Nanobody variants against acyl carrier protein

The target is a bacterial acyl carrier protein from the Terrabacteria group, a small protein that carries growing fatty acid chains. The site is mostly helical, with exposed hydrophobic side chains set among acidic ones.

Target sequence: MADAVFEKVRKIIVEQLGVEDDEVTLESSFIDDLGADSLDIVELIMALEEEFDIEIPDSEAEKISTVGDAVEYIKNNS

Starting nanobody sequence: AVQLQASGGGFVQPGGSLRLSCAASGFTVIDAMMGWFRQAPGKEREFVSYISVIDGRLKYEDSVKGRFTISRDNSKNTVYLQMNSLRAEDTATYYCAAKVKSPRTPEGEVYWGQGTQVTVSS

Backbone model:
């Protein structure tokens, strides 16, 4: 199994944003590469919190720009 | 045509209350992702509150939790932001936003209201 956290995060992104699986890499920017808008970001954060049973404070959510940022946060806080 | 009309802003003293309204036309508010954002002078626009189209879950920016309440009235096709215990740092232009899906844009498009000014000052 590759990175299980990454795979779960990728599934959420594909479902939420309607992008292809191969567009989602650790280096992908939510806004610039995957086309997320301000409402998408809010819903993505909520989905990640629910999936991993964590809380993402606003100060930490501001630091999450790429898929890799999200995966790293989840690994460090779950 | 999709339009959002934000209103209800004003001048209020610290500790006061205001209710903002976002009247929608061209779509039904229960079918859209709806949220409130604000922008203070010299700052970037920031998230305030959101109501999920999927399950109706609510989310609030950390500094407004317990003071602000987002709601919607489907019969009036309107979303509200009840703001209590207002503070000087709440001073900003408040914008409502909606992400609306249509046959022409199945992935959705984001629409912004004009904004309504909230000023909290003693």
């Amino acid at each position: 199994m590759a990175d299980a956290v990454f795979e779960k995060v990728r599934k959420i992104i594909v479902e939420q944003l309607g992008v292809e699986d191969d567009e989602v890499t650790l280096e992908s920017s939510f806004i610039d590469d995957l086309g997320a808008d301000s409402l998408d970001i809010v819903e993505l954060i909520m989905a990640l919190e629910e999936e991993f049973d964590i809380e993402i404070p606003d100060s930490e959510a501001e630091k999450i720009s790429t898929v890799g940022d999200a995966v790293e946060y989840i690994k460090n806080n779950s | 045509a999709v339009q959002l009309q934000a209103s209800g802003g004003g001048f209020v003293q610290p500790g006061g209350s205001l209710r903002l309204s976002c009247a929608a036309s061209g779509f039904t508010v229960i079918d859209a992702m709806m949220g409130w954002f604000r922008q203070a002078p010299g700052k970037e626009r920031e998230f305030v509150s959101y109501i999920s189209v999927i399950d109706g879950r609510l989310k609030y920016e950390d500094s407004v939790k317990g003071r602000f309440t987002i709601s919607r009235d489907n019969s009036k096709n309107t979303v509200y932001l009840q703001m209590n215990s207002l503070r000087a740092e709440d001073t900003a232009t408040y914008y409502c936003a909606a992400k609306v899906k249509s046959p022409r844009t199945p992935e959705g498009e984001v629409y912004w209201g004009q904004g309504t000014q909230v000023t909290v000052s003693s």

All structures here are computed, and every verdict on binding is a prediction drawn from the modeled interface, not a measurement. Residues are numbered sequentially along each chain, not by an antibody scheme. Each step makes one change to the baseline, the best design so far.

What does L58→T do in the binder's CDR2 loop?

Prediction: The change is predicted to be harmless, and the baseline stays as it is. Leucine only grazes target M46, as does the smaller, polar threonine, so this side chain probably contributes little.

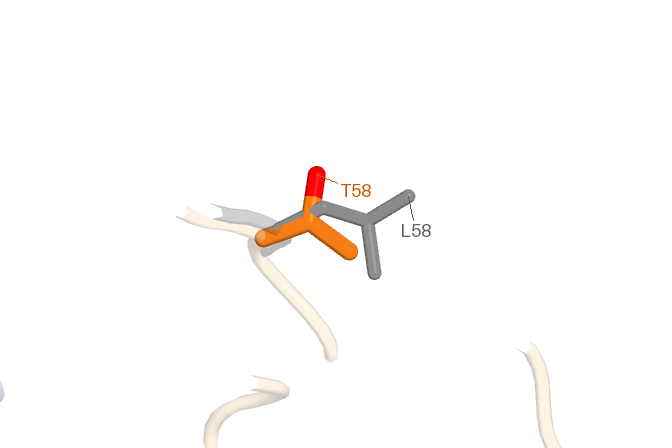
L58→T, with no target residue near enough to draw; close-ups show the old side chain in gray, the new one in orange and any target residues in blue. Dashes in these pictures mark polar contacts in a single prediction; some don't hold up in repeat predictions, and the text doesn't count them.

How does T105→I in CDR3 fare?

Prediction: It is predicted to be harmless but brings no gain, so it is not kept. Neither threonine nor the more hydrophobic isoleucine stays in contact with the target.

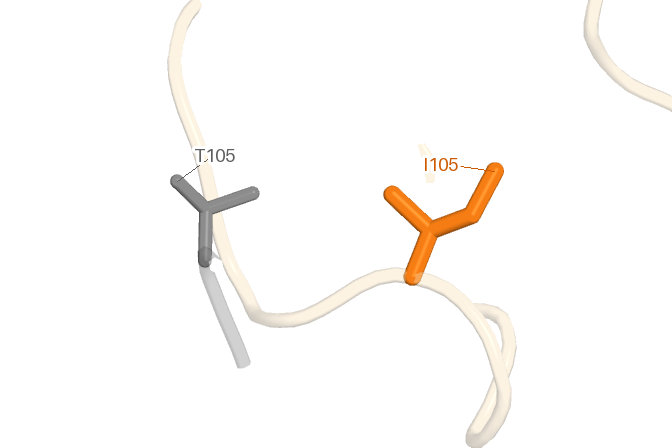
T105→I, with the old binder laid onto the new pose and no target residue near enough to draw.

What follows from Y50→L in CDR2?

Prediction: Leucine is predicted to be harmful, and Y50 stays. The tyrosine lies against target L39, V42, E43 and M46 and hydrogen-bonds to E43. Leucine has neither the ring nor the hydroxyl, which may explain the loss, but the variant cannot be placed reliably on the target, so its contacts are unknown.

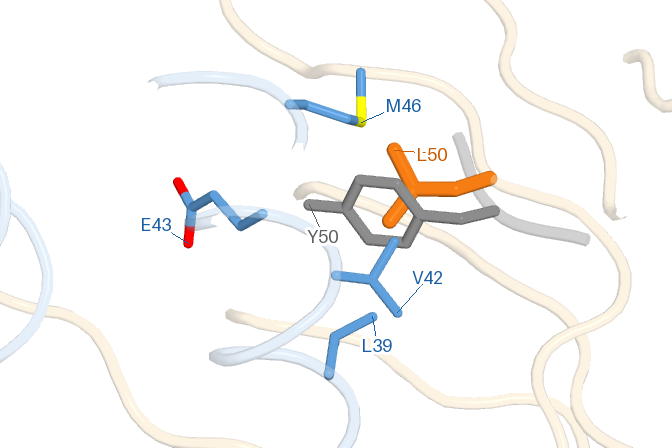
Y50→L, with target L39, V42, E43 and M46.

What happens when E107→R reverses a charge in CDR3?

Prediction: The reversal is predicted to be helpful, and R107 joins the baseline. Glutamate has no lasting contact, while arginine brushes target L17, G18, V19, E23 and L34. These touches are light, so the gain may owe more to replacing a negative charge with a positive one near an acidic protein.

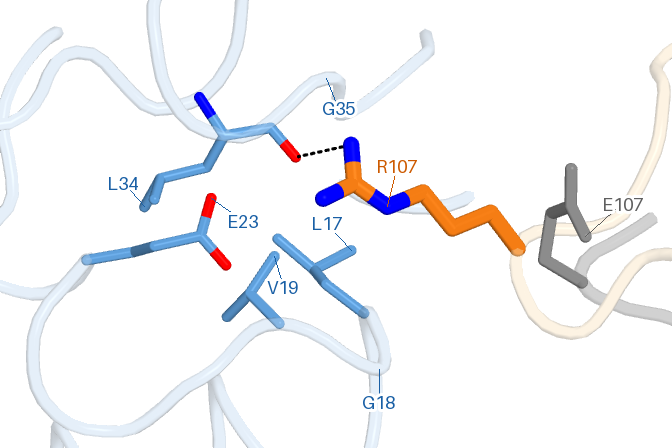
E107→R, with target L17, G18, V19, E23, L34 and G35.

How does the design respond to K59→Y in CDR2?

Prediction: This change is predicted to be harmful and is dropped. Lysine rests against target V42 and M46 and forms a salt bridge with E49. Tyrosine keeps the M46 contact and hydrogen-bonds to target D58, which apparently does not make up for losing the V42 contact and the charge pair.

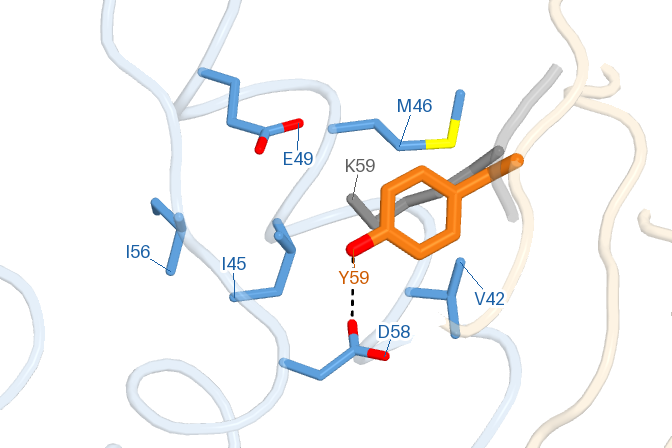
K59→Y, with target V42, I45, M46, E49, I56 and D58.

What about R57→N in the same loop?

Prediction: The baseline keeps R57, as asparagine is predicted to be harmful. Arginine lies against target M46, hydrogen-bonds to its backbone and forms a salt bridge with E50. The variant's placement is uncertain, but a short, neutral side chain probably lacks the reach and charge for that role.

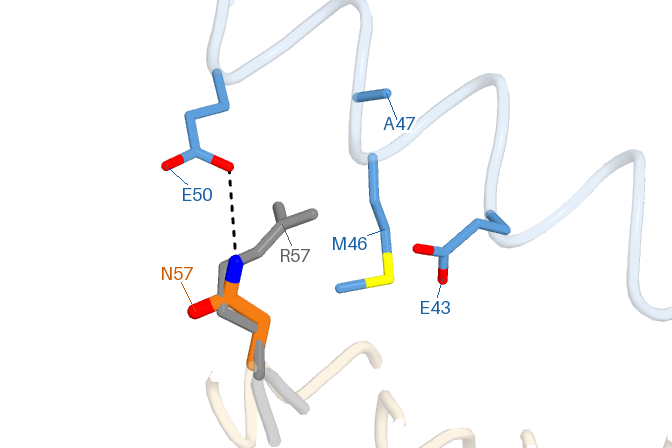
R57→N, with target E43, M46, A47 and E50.

What is the effect of K99→Y in CDR3?

Prediction: It is predicted to be very harmful, and K99 remains. Lysine sits against target D37 and D40 and forms salt bridges with both. No dependable pose emerges for the variant, though a bulky, uncharged ring is plausibly a poor partner for two carboxylates.

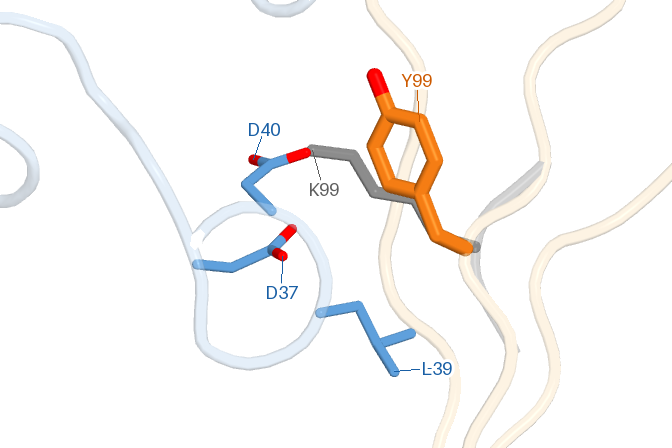
K99→Y, with the variant laid onto the earlier design's pose beside target D37, L39 and D40.

And K101→V, two positions along?

Prediction: Valine is predicted to be harmless, without displacing the baseline. The lysine's hydrogen bond to the backbone of target Q16 disappears, and valine finds no stable partner. Binder K99 also stops packing against target D40. These losses appear to cost little, and the contacts alone do not say why.

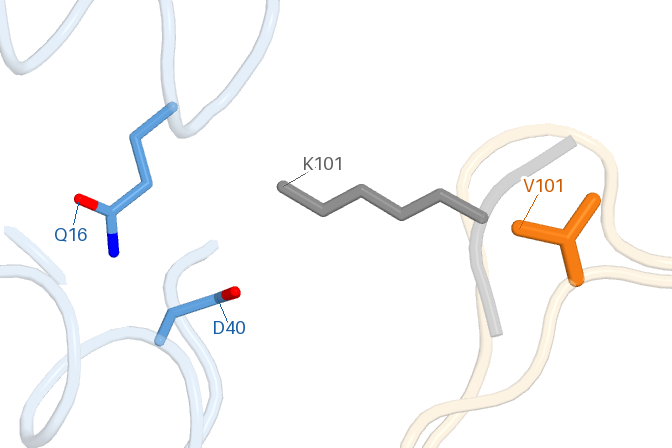
K101→V, with target Q16 and D40.

What comes of V110→L in CDR3?

Prediction: The change is predicted to be helpful, and L110 is carried forward with R107. Valine meets target D37 alone, whereas leucine also reaches L39. That added hydrophobic contact probably outweighs an accompanying loss of packing between binder I54 and target E43.

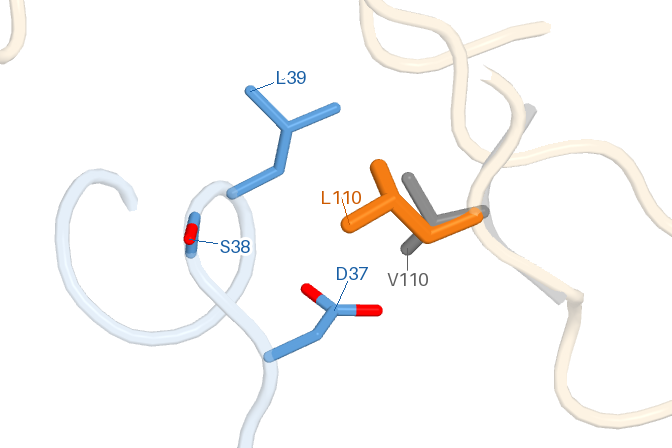
V110→L, with target D37, S38 and L39.

How does K99→H in CDR3 compare with this baseline?

Prediction: Histidine is predicted to be harmful and is set aside. It hydrogen-bonds to target D37 and leans on L39, but lysine's salt bridges to D37 and D40 are gone. Histidine is mostly uncharged at neutral pH, which suggests that a polar group alone is not enough here.

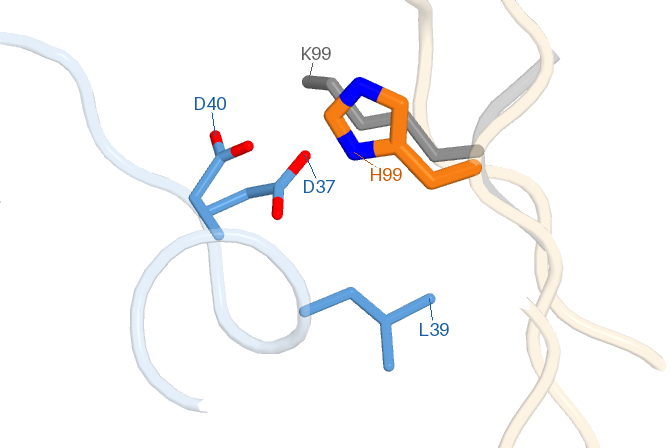
K99→H, with target D37, L39 and D40.

What does K99→R do at that position?

Prediction: Arginine, too, is predicted to be harmful, so lysine stays. The salt bridges to target D37 and D40 survive, as does packing against D40, but packing against D37 is lost. Shape therefore seems to matter alongside charge, and arginine's broad, flat tip may fit less well than lysine's compact one.

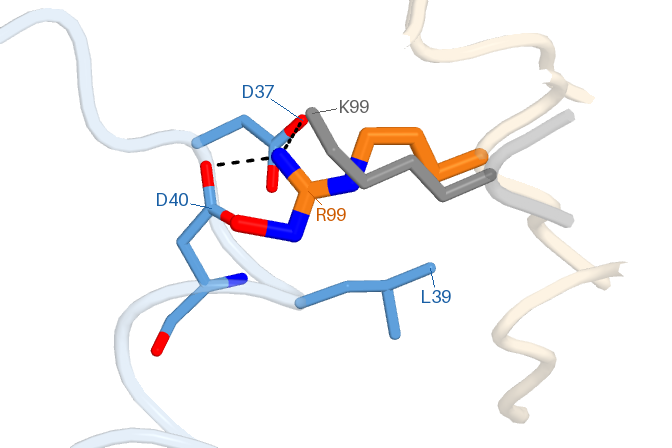
K99→R, with target D37, L39 and D40.

Where does Y50→M in CDR2 leave the design?

Prediction: The change is predicted to be harmful and is not adopted. Methionine still meets target L39, V42 and E43, but gives up tyrosine's M46 contact and hydrogen bond to E43. Binder R57 also loses a salt bridge to target E43. New packing by binder S52 on target M46, and by binder I54 on target E43, apparently falls short of compensating.

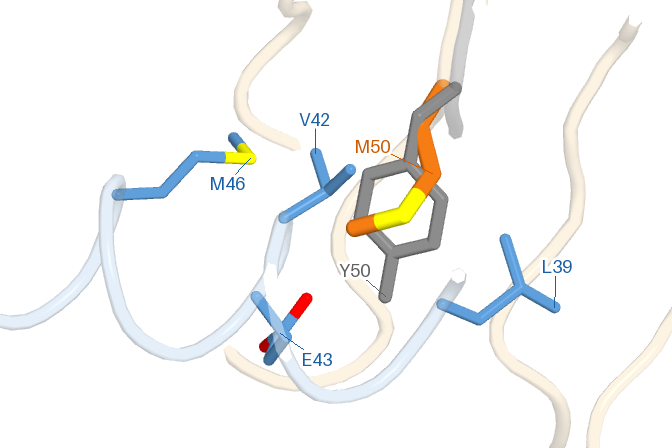
Y50→M, with target L39, V42, E43 and M46.

What happens when I54→G removes a side chain from CDR2?

Prediction: Glycine is predicted to be helpful, and G54 enters the baseline alongside R107 and L110. Neither residue holds a contact with the target, so the effect is probably indirect. Nearby binder R57 now packs against target E50, perhaps because a less bulky, more flexible loop lets it settle there.

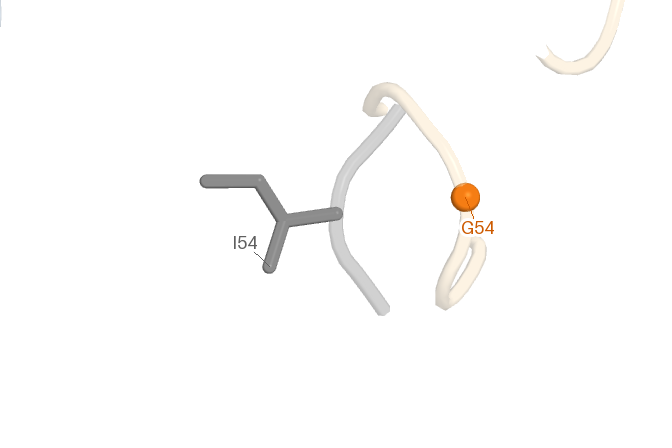
I54→G, with no target residue near enough to draw.

How does K59→Y in CDR2 fare on the updated baseline?

Prediction: This time it is predicted to be very harmful, and K59 is retained. Tyrosine matches lysine's contacts with target V42 and M46 but cannot form the salt bridge to E49. Both tests of this change lose that bridge, which points to the charge as lysine's key contribution.

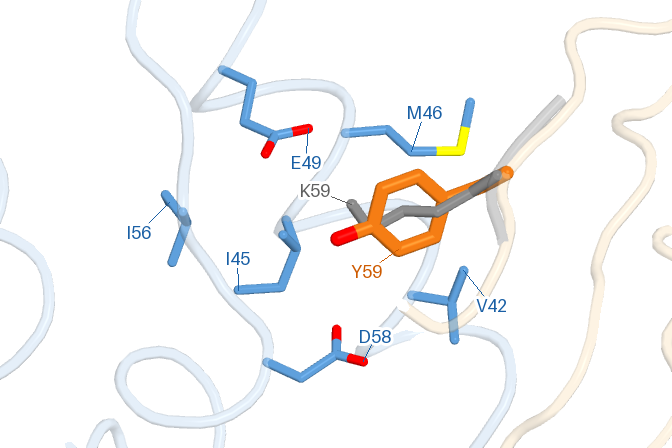
K59→Y, with target V42, I45, M46, E49, I56 and D58.

What is the result of G35→Y in the binder's CDR1?

Prediction: Tyrosine is predicted to be very harmful here, so glycine stays. The glycine only just reaches target L39. A large ring might crowd that residue or the binder's own side chains, but without a trustworthy pose for the variant the cause remains open.

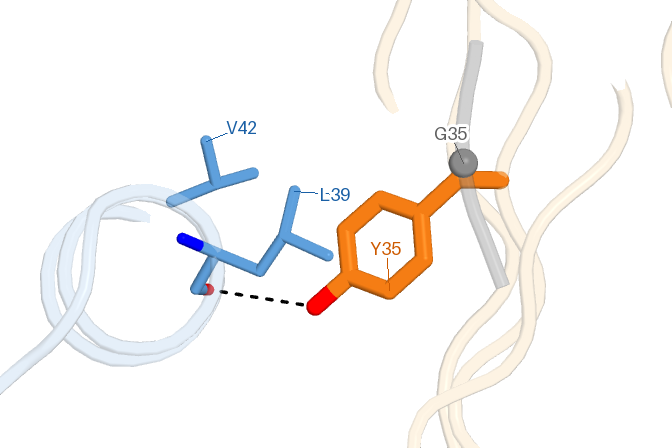
Binder G35→Y, with target L39 and V42.

What does Y50→L in CDR2 do on the present baseline?

Prediction: It is now predicted to be very harmful and is again left out. Leucine keeps the hydrophobic contacts with target L39, V42 and M46, but loses both the packing and the hydrogen bond at E43. Binder R57 also stops packing against target E50. Covering the hydrophobic patch seems to be only part of tyrosine's role.

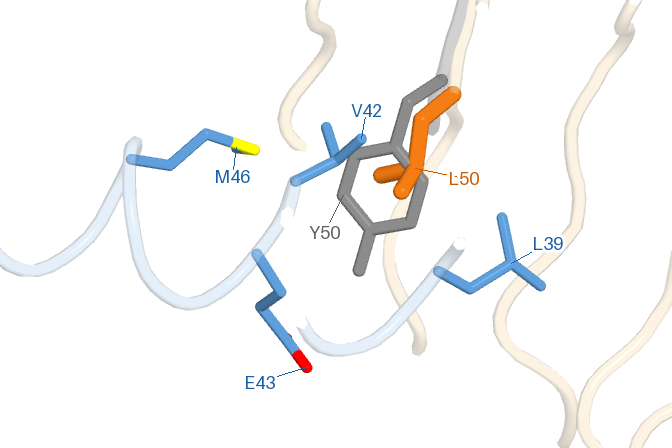
Y50→L, with target L39, V42, E43 and M46.

How does M33→E in CDR1 turn out?

Prediction: The change is predicted to be harmful, and M33 remains. Methionine rests against target L39 and E43, which glutamate merely skims. Packing is also lost between binder R57 and target E50, and between binder K99 and target D40. A carboxylate is likely a poor neighbor for both the hydrophobic L39 and the acidic E43.

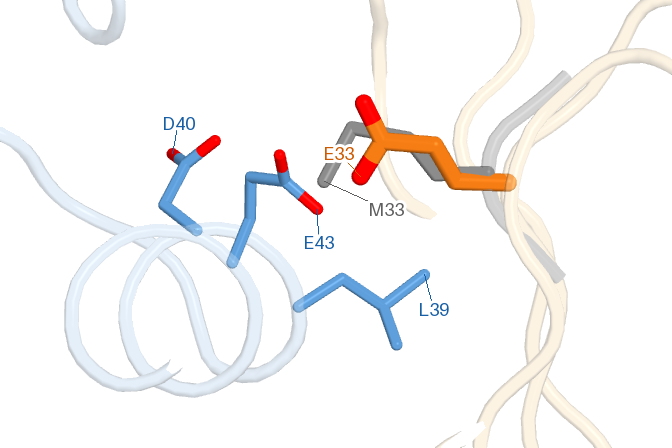
M33→E, with target L39, D40 and E43.

Which design ranks highest overall?

It combines E107→R, V110→L and I54→G, and is predicted to be far better than the start. Confidence in its modeled interface is moderate.

Final sequence: AVQLQASGGGFVQPGGSLRLSCAASGFTVIDAMMGWFRQAPGKEREFVSYISVGDGRLKYEDSVKGRFTISRDNSKNTVYLQMNSLRAEDTATYYCAAKVKSPRTPRGELYWGQGTQVTVSS

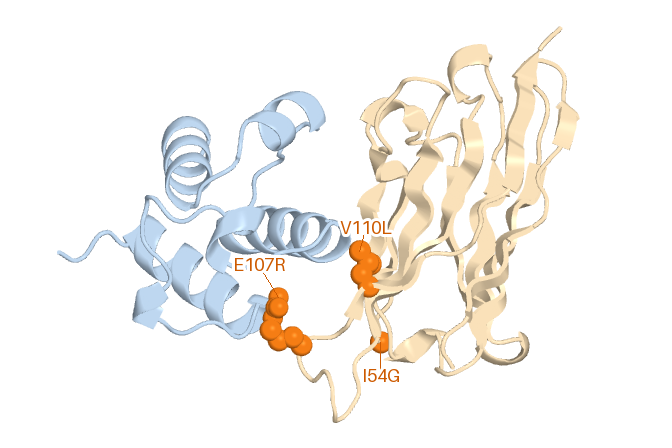
The final complex, with the target in pale blue, the binder in pale orange and the side chains that differ from the start as orange spheres.

What does this target want from a binder?

The predictions favor hydrophobic cover for target L39, V42 and M46. Binder Y50 spans all three and hydrogen-bonds to target E43, while binder M33 and L110 add packing against L39. Binder framework residues F37 and F47 also meet this patch, though no step tests them. Also untested are binder E61 and D62, which place negative charge near target D58, with D62 hydrogen-bonding to it as well.

Around the patch, the predictions favor long, positive side chains: binder K99 for target D37 and D40, binder K59 for target E49, and binder R57 for target E43 and E50. At position 99, lysine is preferred even to arginine. Away from the main contacts, the favored binder residues are arginine at 107 and glycine at 54, while the changes tried at 58, 101 and 105 make little difference.

The predictions argue against removing the binder's charge at 57, 59 or 99, replacing Y50 with leucine or methionine, putting glutamate at 33, or introducing a large ring at 35.